Q: The target is antibiotic biosynthesis monooxygenase from Ponticaulis sp.

Target sequence: MECAMLYLVARLTPQPDLFEETRTSVAGIVEPTRKEKGCLRFELHSDDEHLYLVEAWEDEAALEFHYAQDYTRMVMTANEARLEGPPRIEKMHLVA

Starting binder: SDEAEFEAAARAALDRLTPRWRARFEELVDADDDEGLLQFVWGFDPLLYRAVARRLERFKAIAREWLRRNR

Here is the predicted structure of the unmutated complex.
């Protein structure tokens, strides 16, 4: 069982004609996510093609709690129709 | 049994795939791309991810069977 902090970037690739709708929808879960116990960072960033969720979690349990929330599950389900494929998630280590 | 429960959960998740995401999934299974498949599952069904990572070969067998039946 790992209790180490988690650092993630999730890259979302919306279908081009659904980019703004997707951005607005994902932005809607930022505030409730930041209020979750164990959420240390949750930020939405964007370039012209992708959305990026920059995340930090106290431990794996905090992340699993986030995945279990109704608002998270609802946006993920809606995104199945809006994204080119599932989010690509990169797990990272804090260097400095 | 734990194996039957995992298979049921895996099939339920695969049943949710949209045609677009199914096509991406099928490419990963056909290529036997273990890393890509695990990345796909994490983004697709993060609550299932750790169970799949622990039973990757079993999951691949289930996925191949599921793909055959859903052509």
């Amino acid at each position: 069982m790992e209790c180490a902090m988690l650092y993630l970037v999730a890259r979302l690739t919306p279908q081009p004609d659904l980019f703004e709708e997707t951005r607005t929808s994902v932005a809607g879960i930022v505030e409730p996510t930041r209020k979750e116990k164990g959420c240390l960072r949750f930020e939405l960033h964007s370039d012209d093609e992708h959305l990026y969720l920059v995340e930090a979690w106290e431990d794996e349990a905090a992340l699993e709690f986030h995945y279990a929330q109704d608002y998270t599950r609802m946006v993920m389900t809606a995104n199945e129709a809006r994204l080119e494929g599932p989010p690509r998630i990169e797990k990272m280590h804090l260097v400095a | 049994s734990d194996e039957a429960e995992f298979e049921a959960a895996a099939r339920a998740a695969l049943d949710r795939l949209t045609p677009r995401w199914r096509a991406r999934f099928e490419e990963l299974v056909d290529a036997d791309d273990d890393e890509g498949l695990l990345q796909f599952v994490w983004g697709f069904d993060p609550l299932l991810y750790r169970a799949v990572a622990r039973r990757l070969e079993r999951f691949k067998a289930i996925a191949r069977e599921w793909l055959r039946r859903n052509r």

A: Every structure and outcome here is predicted, not measured.

Q: The first candidate carries R24K and F44I. Binder R24 grazes target E84 and G85, and F44 rests against target P86. Would ordering it give me a better binder?

A: No, a far worse one is predicted. K24 settles against target G85 and I44 still meets P86, so the contacts offer little explanation. Branched isoleucine may cover the proline less well than a flat ring does. The starting design remains the parent.

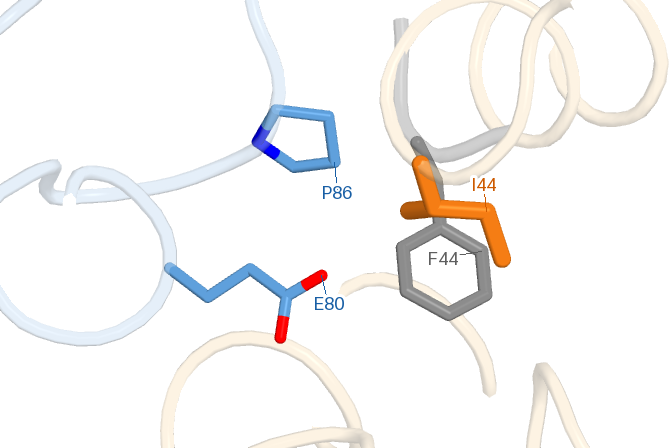
F44I near target E80 and P86, with the old side chain gray, the new one orange and target residues blue. These views use one predicted model apiece and draw its polar contacts as dashes; the text counts only contacts that most of the models share.

Q: Take R20H, F40D and R50E. Binder R20 hydrogen-bonds to target Q15 and forms a salt bridge with E84, F40 lies against target P86, and R50 pairs with target E60 and E64. Is this expected to enhance or reduce affinity?

A: It is expected to reduce it greatly. H20 bonds to the target's E84 backbone but loses Q15 and the salt bridge. D40 puts a charge against nonpolar P86, and E50 has no lasting partner. Removing positive charge opposite an acidic surface probably contributes.

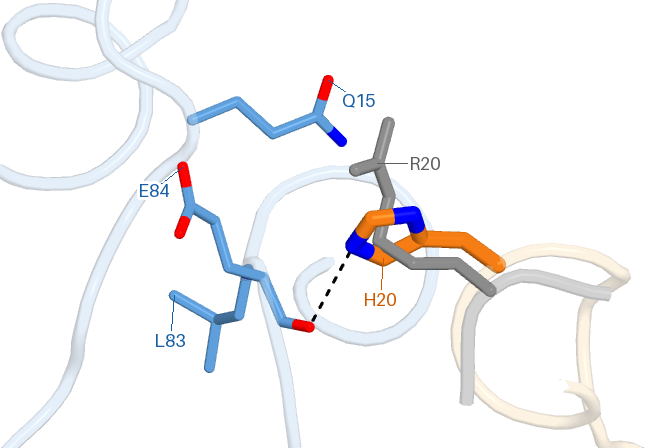
R20H with target Q15, L83 and E84.

Q: Do R20T, W21G and L47P reduce binding? Beside R20, binder W21 lies across target N79, E80, L83, G85 and P86, hydrogen-bonding to the L83 backbone. Binder L47 touches target Y67.

A: Yes, predicted binding drops sharply, and the binder cannot be placed reliably. Glycine removes a broad aromatic surface, and both glycine and proline can destabilize helices, so the fold may suffer too.

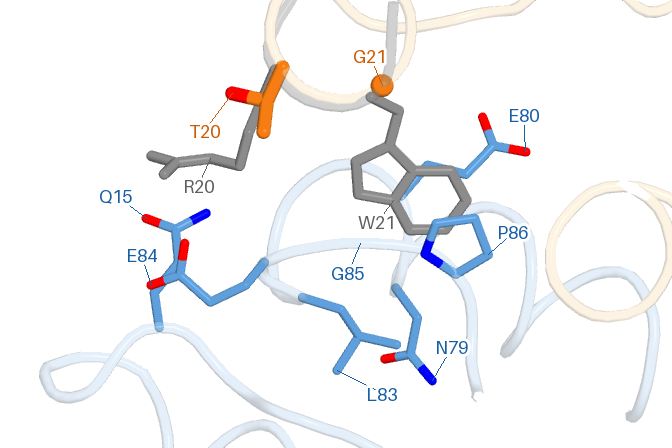
W21G and R20T laid onto the parent's pose, near target Q15, E80, L83, E84 and P86.

Q: Predict how D30E, Q39N and W42R affect complex formation. Binder D30 has no stable target contact, and Q39 hydrogen-bonds to the target's I89 backbone. W42 sits against target L8, I89 and K91 and bonds to Y67.

A: Complex formation is predicted to be about unchanged, so the parent stays. E30 remains uninvolved, while N39 keeps the backbone bond and adds target R88. R42 loses target L8 and Y67 but rests on I89 and K91, despite sharing the lysine's charge. Gains and losses may cancel.

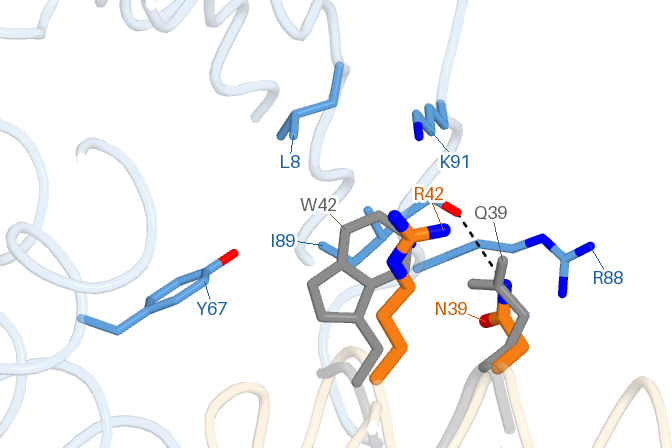
W42R and Q39N with target L8, Y67, R88, I89 and K91.

Q: Next come R20N, W21P and P46I. Binder R20 and W21 hold the target loop around E84, and P46 nestles against target Y67 and M76. Does this weaken or strengthen the association?

A: It is predicted to weaken it severely, leaving no dependable pose. Asparagine lacks arginine's reach and charge, and proline lacks tryptophan's surface and hydrogen-bond donor. That could be enough, whatever P46I does.

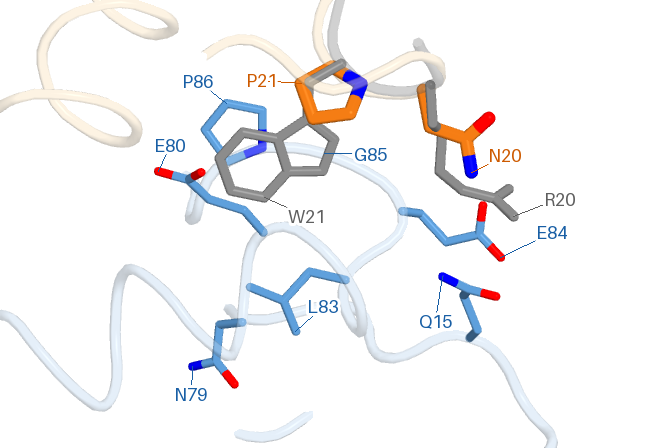
W21P and R20N overlaid on the parent's pose, near target Q15, E80, L83, E84 and P86.

Q: R20S, W21Q and R50E replace the binder's contacts with the target's E84 loop and its E60 and E64. What is the predicted consequence for binding?

A: Decline, and a steep one. The binder takes a different pose, with S20 and Q21 disengaged. E50 now contacts target Y67 and I89, near the like charge of E55. This suggests the replaced side chains help set the binder's orientation.

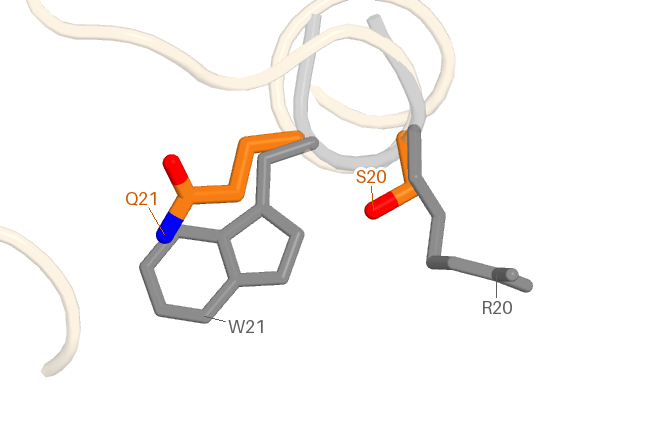
W21Q and R20S, with the old binder laid onto the new pose and no target residue close enough to draw.

Q: Would ordering R20L, W21Q and W42K give me a better binder? The parent's R20 pairs with target E84, W21 covers the adjoining loop, and W42 spans target L8, Y67, I89 and K91.

A: No, the prediction is far worse, with no convincing placement. Leucine cannot form a salt bridge, and flexible polar side chains are probably poor substitutes for both tryptophans at once.

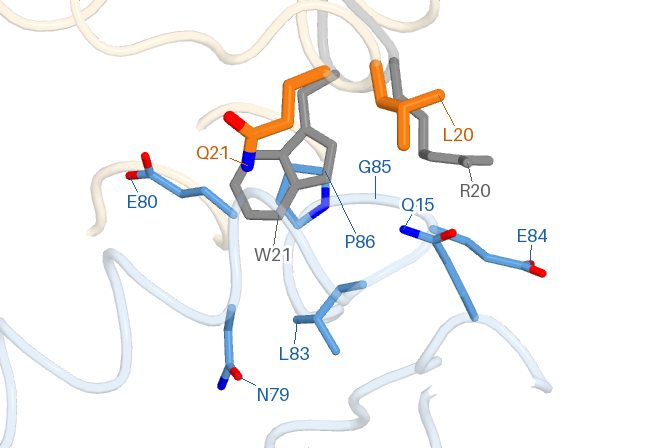
W21Q and R20L near target Q15, E80, L83, E84 and P86.

Q: Are F44W and R50A expected to enhance or reduce affinity? Binder F44 touches target P86, and R50 bridges to target E60 and E64.

A: Expected to do neither, so they are not kept. W44 preserves an aromatic face against P86, while A50 makes no lasting contact. Either R50's salt bridges matter little, as can happen when they are exposed to water, or the larger ring compensates.

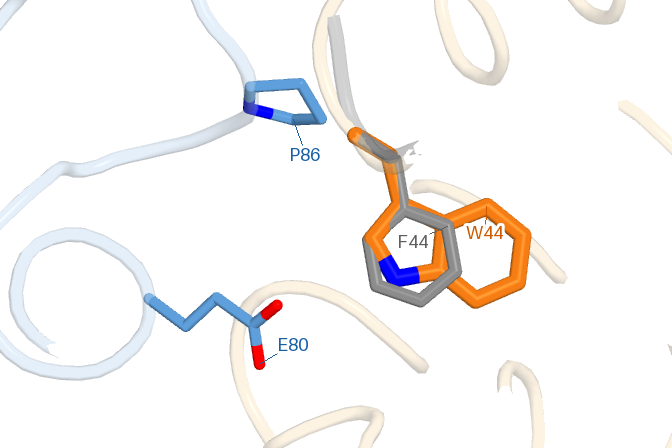
F44W beside target E80 and P86.

Q: Do R20H, F40M and F44I reduce binding? Binder R20 engages target Q15 and E84, and both phenylalanines lean on target P86.

A: Yes, a large reduction is predicted, and the pose becomes uncertain. The replacements at 40 and 44 are still hydrophobic, so ring shape may matter, though losing R20 could also account for it.

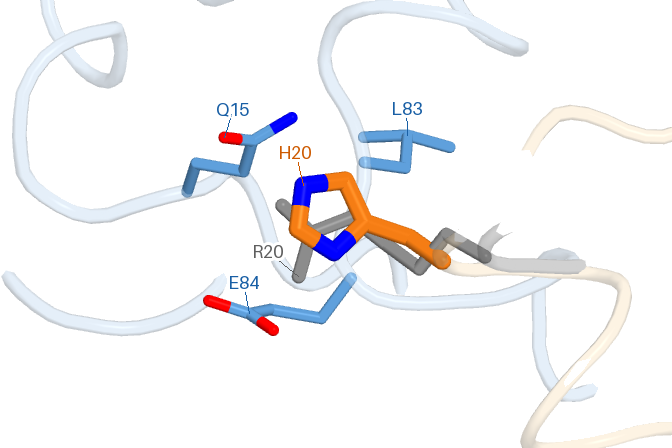
R20H near target Q15, L83 and E84.

Q: Predict the effect of Q39S, F40D and R50F on complex formation. Binder Q39 bonds to the target's I89 backbone, F40 meets P86, and R50 pairs with target E60 and E64.

A: It is predicted to be strongly disfavored. S39 only brushes the target strand, apparently too short for the bond. D40 again faces P86, and F50 lies against the glutamates without balancing their charge. Even unmutated binder R20 loses target Q15 and its E84 salt bridge, suggesting the disruption spreads.

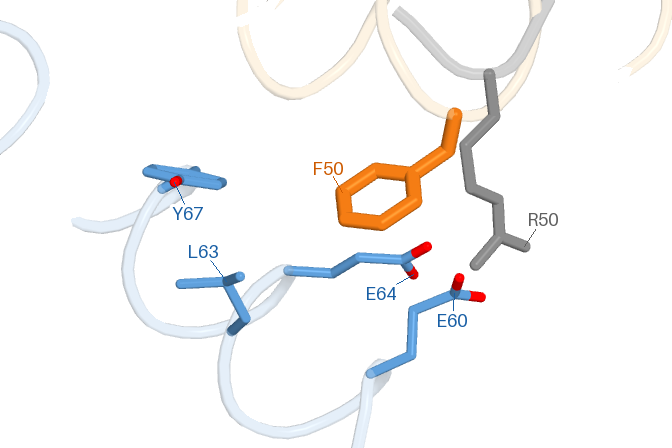
R50F with target E60, L63, E64 and Y67.

Q: Do R20M, W42Y and G43R weaken or strengthen the association? Binder R20 holds target Q15 and E84, W42 lies against target L8, I89 and K91, and G43 skims target M76, P86, P87 and I89.

A: They weaken it greatly in the prediction, and no trustworthy pose emerges. Methionine gives up R20's charge, and arginine may be too bulky for the space over G43. The share due to W42Y is unknown.

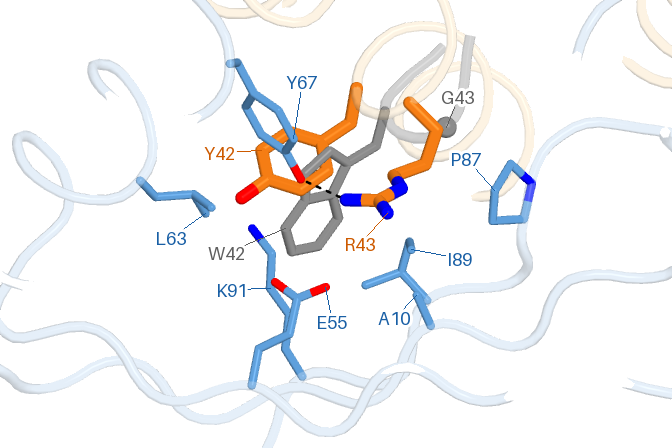
G43R and W42Y near target E55, L63, Y67, P87, I89 and K91.

Q: Binder R16 forms a salt bridge with target E80, as R50 does with E60 and E64. What is predicted for binding with R16M and R50Q?

A: Decline. M16 hardly reaches E80, and Q50 retains a hydrogen bond to E60 without the charge pairing. Since R50A was tolerated alongside F44W, losing R16 may be the larger cost, but that is not isolated.

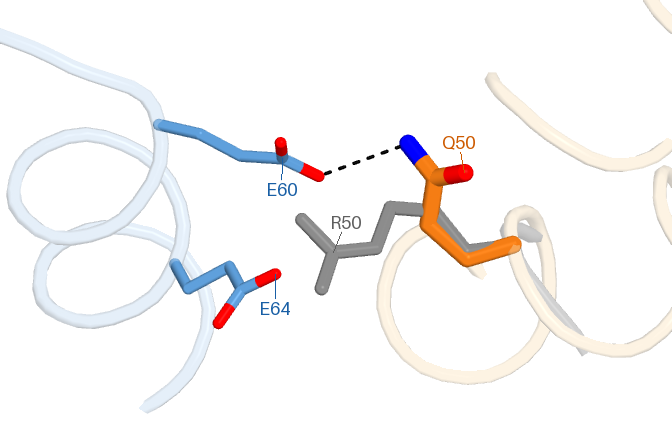
R50Q with target E60 and E64.

Q: Would ordering T18H and F40L give me a better binder? Binder T18, in a loop, touches target E80, and F40 touches P86.

A: No, a much worse one is predicted. H18 contacts target E80 and A81, and L40 stays on P86. Binder W21 and Q39 gain contacts, but R16 and R20 lose their salt bridges to target E80 and E84. The bulkier histidine or the missing ring may shift the fit.

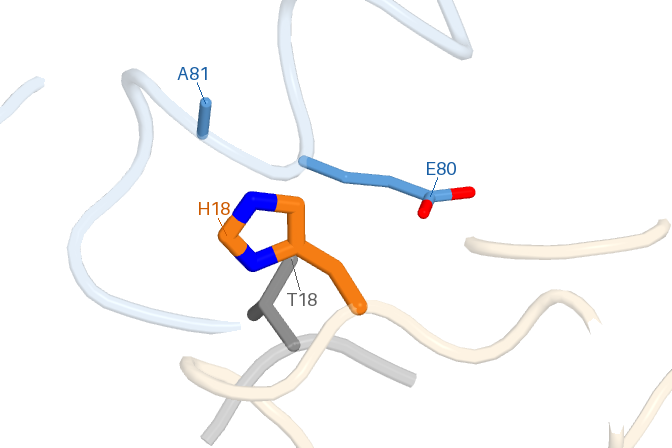
T18H with target E80 and A81.

Q: Are Q39N and A53K expected to enhance or reduce affinity? Binder Q39 bonds to the target's I89 backbone, while A53 has no stable target contact.

A: Expected to enhance it, and this candidate becomes the parent. N39 keeps the bond and also rests against target R88 and I89, so the shorter amide may fit the strand more snugly. K53 finds no steady partner, though its charge could suit the acidic target. Q39N also appeared in a neutral candidate, and neither mutation can take sole credit.

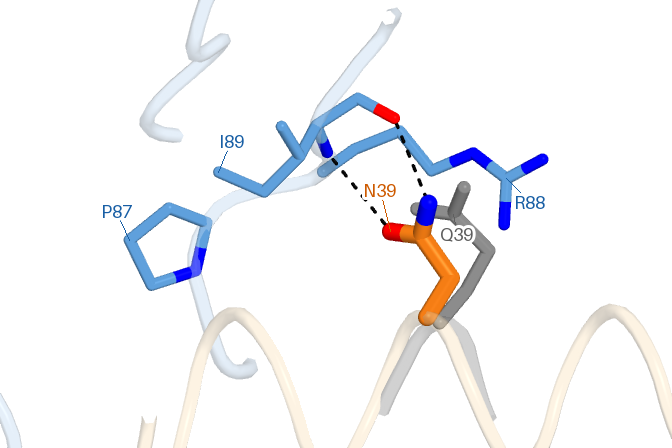
Q39N with target P87, R88 and I89.

Q: On this new parent, do W42K, R50E and R58L reduce binding? Binder W42 contacts target L8, Y67, I89 and K91, R50 pairs with target E60 and E64, and R58 has no regular partner.

A: Yes, heavily, according to the prediction. K42 touches only target I89 and bonds to its backbone, while binder N39 loses its own bond there. E50 pairs with target K91 but sits near negative E60, and L58 stays uninvolved. Lost packing and charge repulsion are plausible causes.

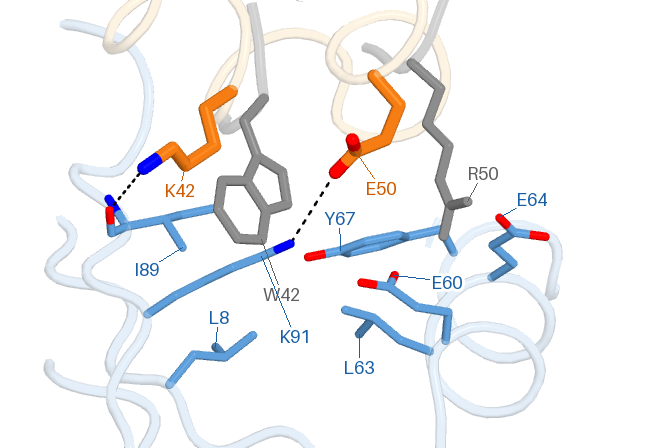
W42K and R50E with target L8, E60, E64, Y67, I89 and K91.

Q: Predict how P46A and L47F affect complex formation. Both binder residues touch target Y67, and P46 also reaches M76.

A: It is predicted to be disfavored. A46 keeps Y67 but loses M76, while F47 spreads over target Y67, A68 and R73. The wider contact apparently does not make up for proline's fit or rigidity, or the phenylalanine itself fits awkwardly.

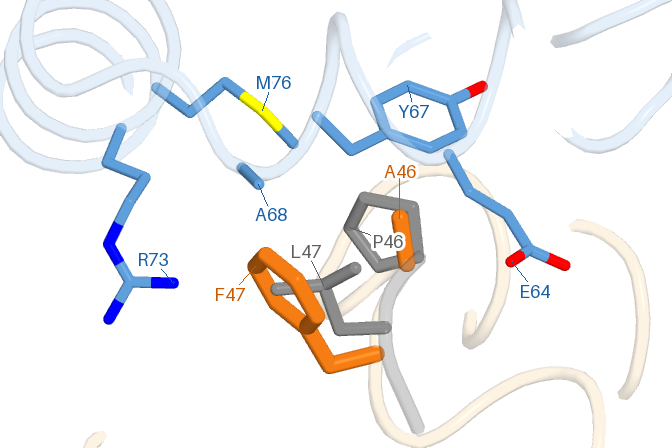
L47F and P46A with target Y67, A68, R73 and M76.

Q: Do R16I, R20Y and L47N weaken or strengthen the association? The binder's arginines pair with target E80 and E84, and L47 lies against target Y67.

A: They are predicted to weaken it drastically, with no reliable pose. Neither isoleucine nor tyrosine supplies a positive charge, and asparagine probably suits the tyrosine ring less than leucine does.

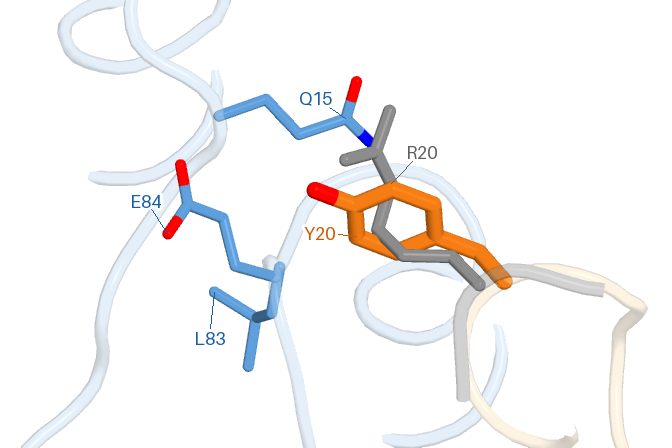
R20Y near target Q15, L83 and E84.

Q: Binder F6 and A8 have no lasting target contacts, and T18 touches target E80. What is predicted for binding with F6L, A8R and T18P?

A: Improvement, making this the parent. L6 and R8 stay off the target, and P18 still meets E80. Binder W21 loses packing against target N79 and L83, as N39 does against R88, so contacts do not explain the gain. Proline might stiffen the loop between R16 and R20, but the other mutations could contribute.

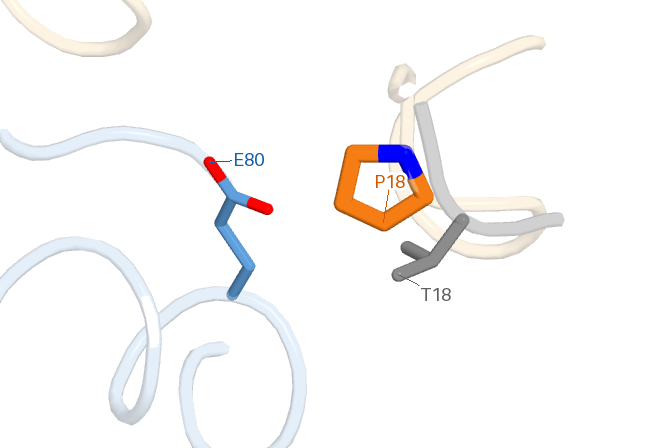
T18P beside target E80.

Q: Would ordering R24Q and D45E give me a better binder? Neither binder residue contacts the target steadily in this parent.

A: No, an equivalent one is predicted, and the parent stands. Q24 grazes target G85 and P86, and E45 approaches the like charge of target E80. Both positions seem peripheral, which casts suspicion on F44I in the first candidate.

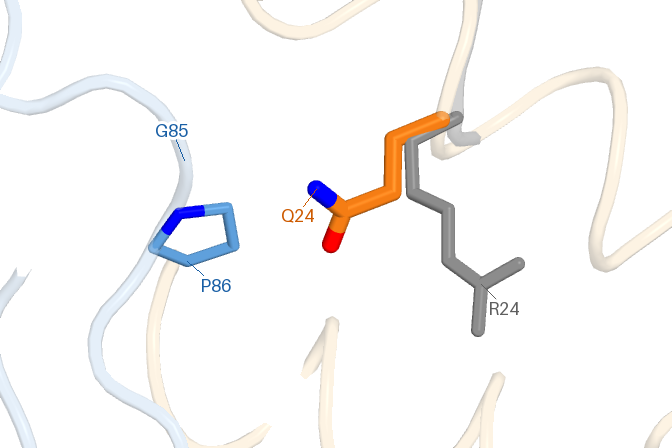
R24Q near target G85 and P86.

Q: Which design is best overall?

A: The one carrying Q39N, A53K, F6L, A8R and T18P. It is predicted to be far better than the start, with a confidently modelled interface.

Final binder: SDEAELERAARAALDRLPPRWRARFEELVDADDDEGLLNFVWGFDPLLYRAVKRRLERFKAIAREWLRRNR

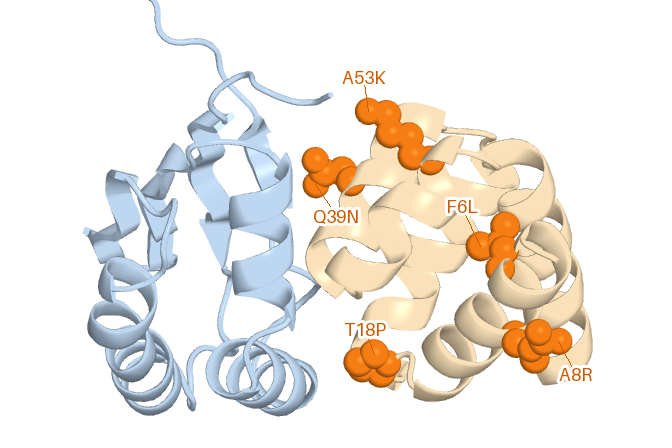
The final complex, with the target pale blue, the binder pale orange and side chains that differ from the start as orange spheres.

Q: What does this target want from a binder?

A: The predictions favor arginines at binder positions 16 and 20, facing target E80 and E84, and tryptophan at 21 across the target loop from L83 to P86. Every candidate replacing R20 or W21 fares far worse, though always with other mutations present. Aromatic rings at binder 40 and 44 suit the region around target P86, and an amide at 39, asparagine in the best design, bonds to the target's I89 backbone.

The best design also has proline at 18 against target E80, W42 over the target's strands, and P46 and L47 against target Y67. Its R50 pairs with target E60 and E64. R42 and A50 are each tolerated in one combination, so those positions allow some latitude.

The predictions argue against acidic residues at binder 40 or 50, lysine at 42, and stripping the positive charge or aromatic surface that faces the target's E84 loop. Bulk at 43 and proline at 21 or 47 also look risky, though none is tested alone.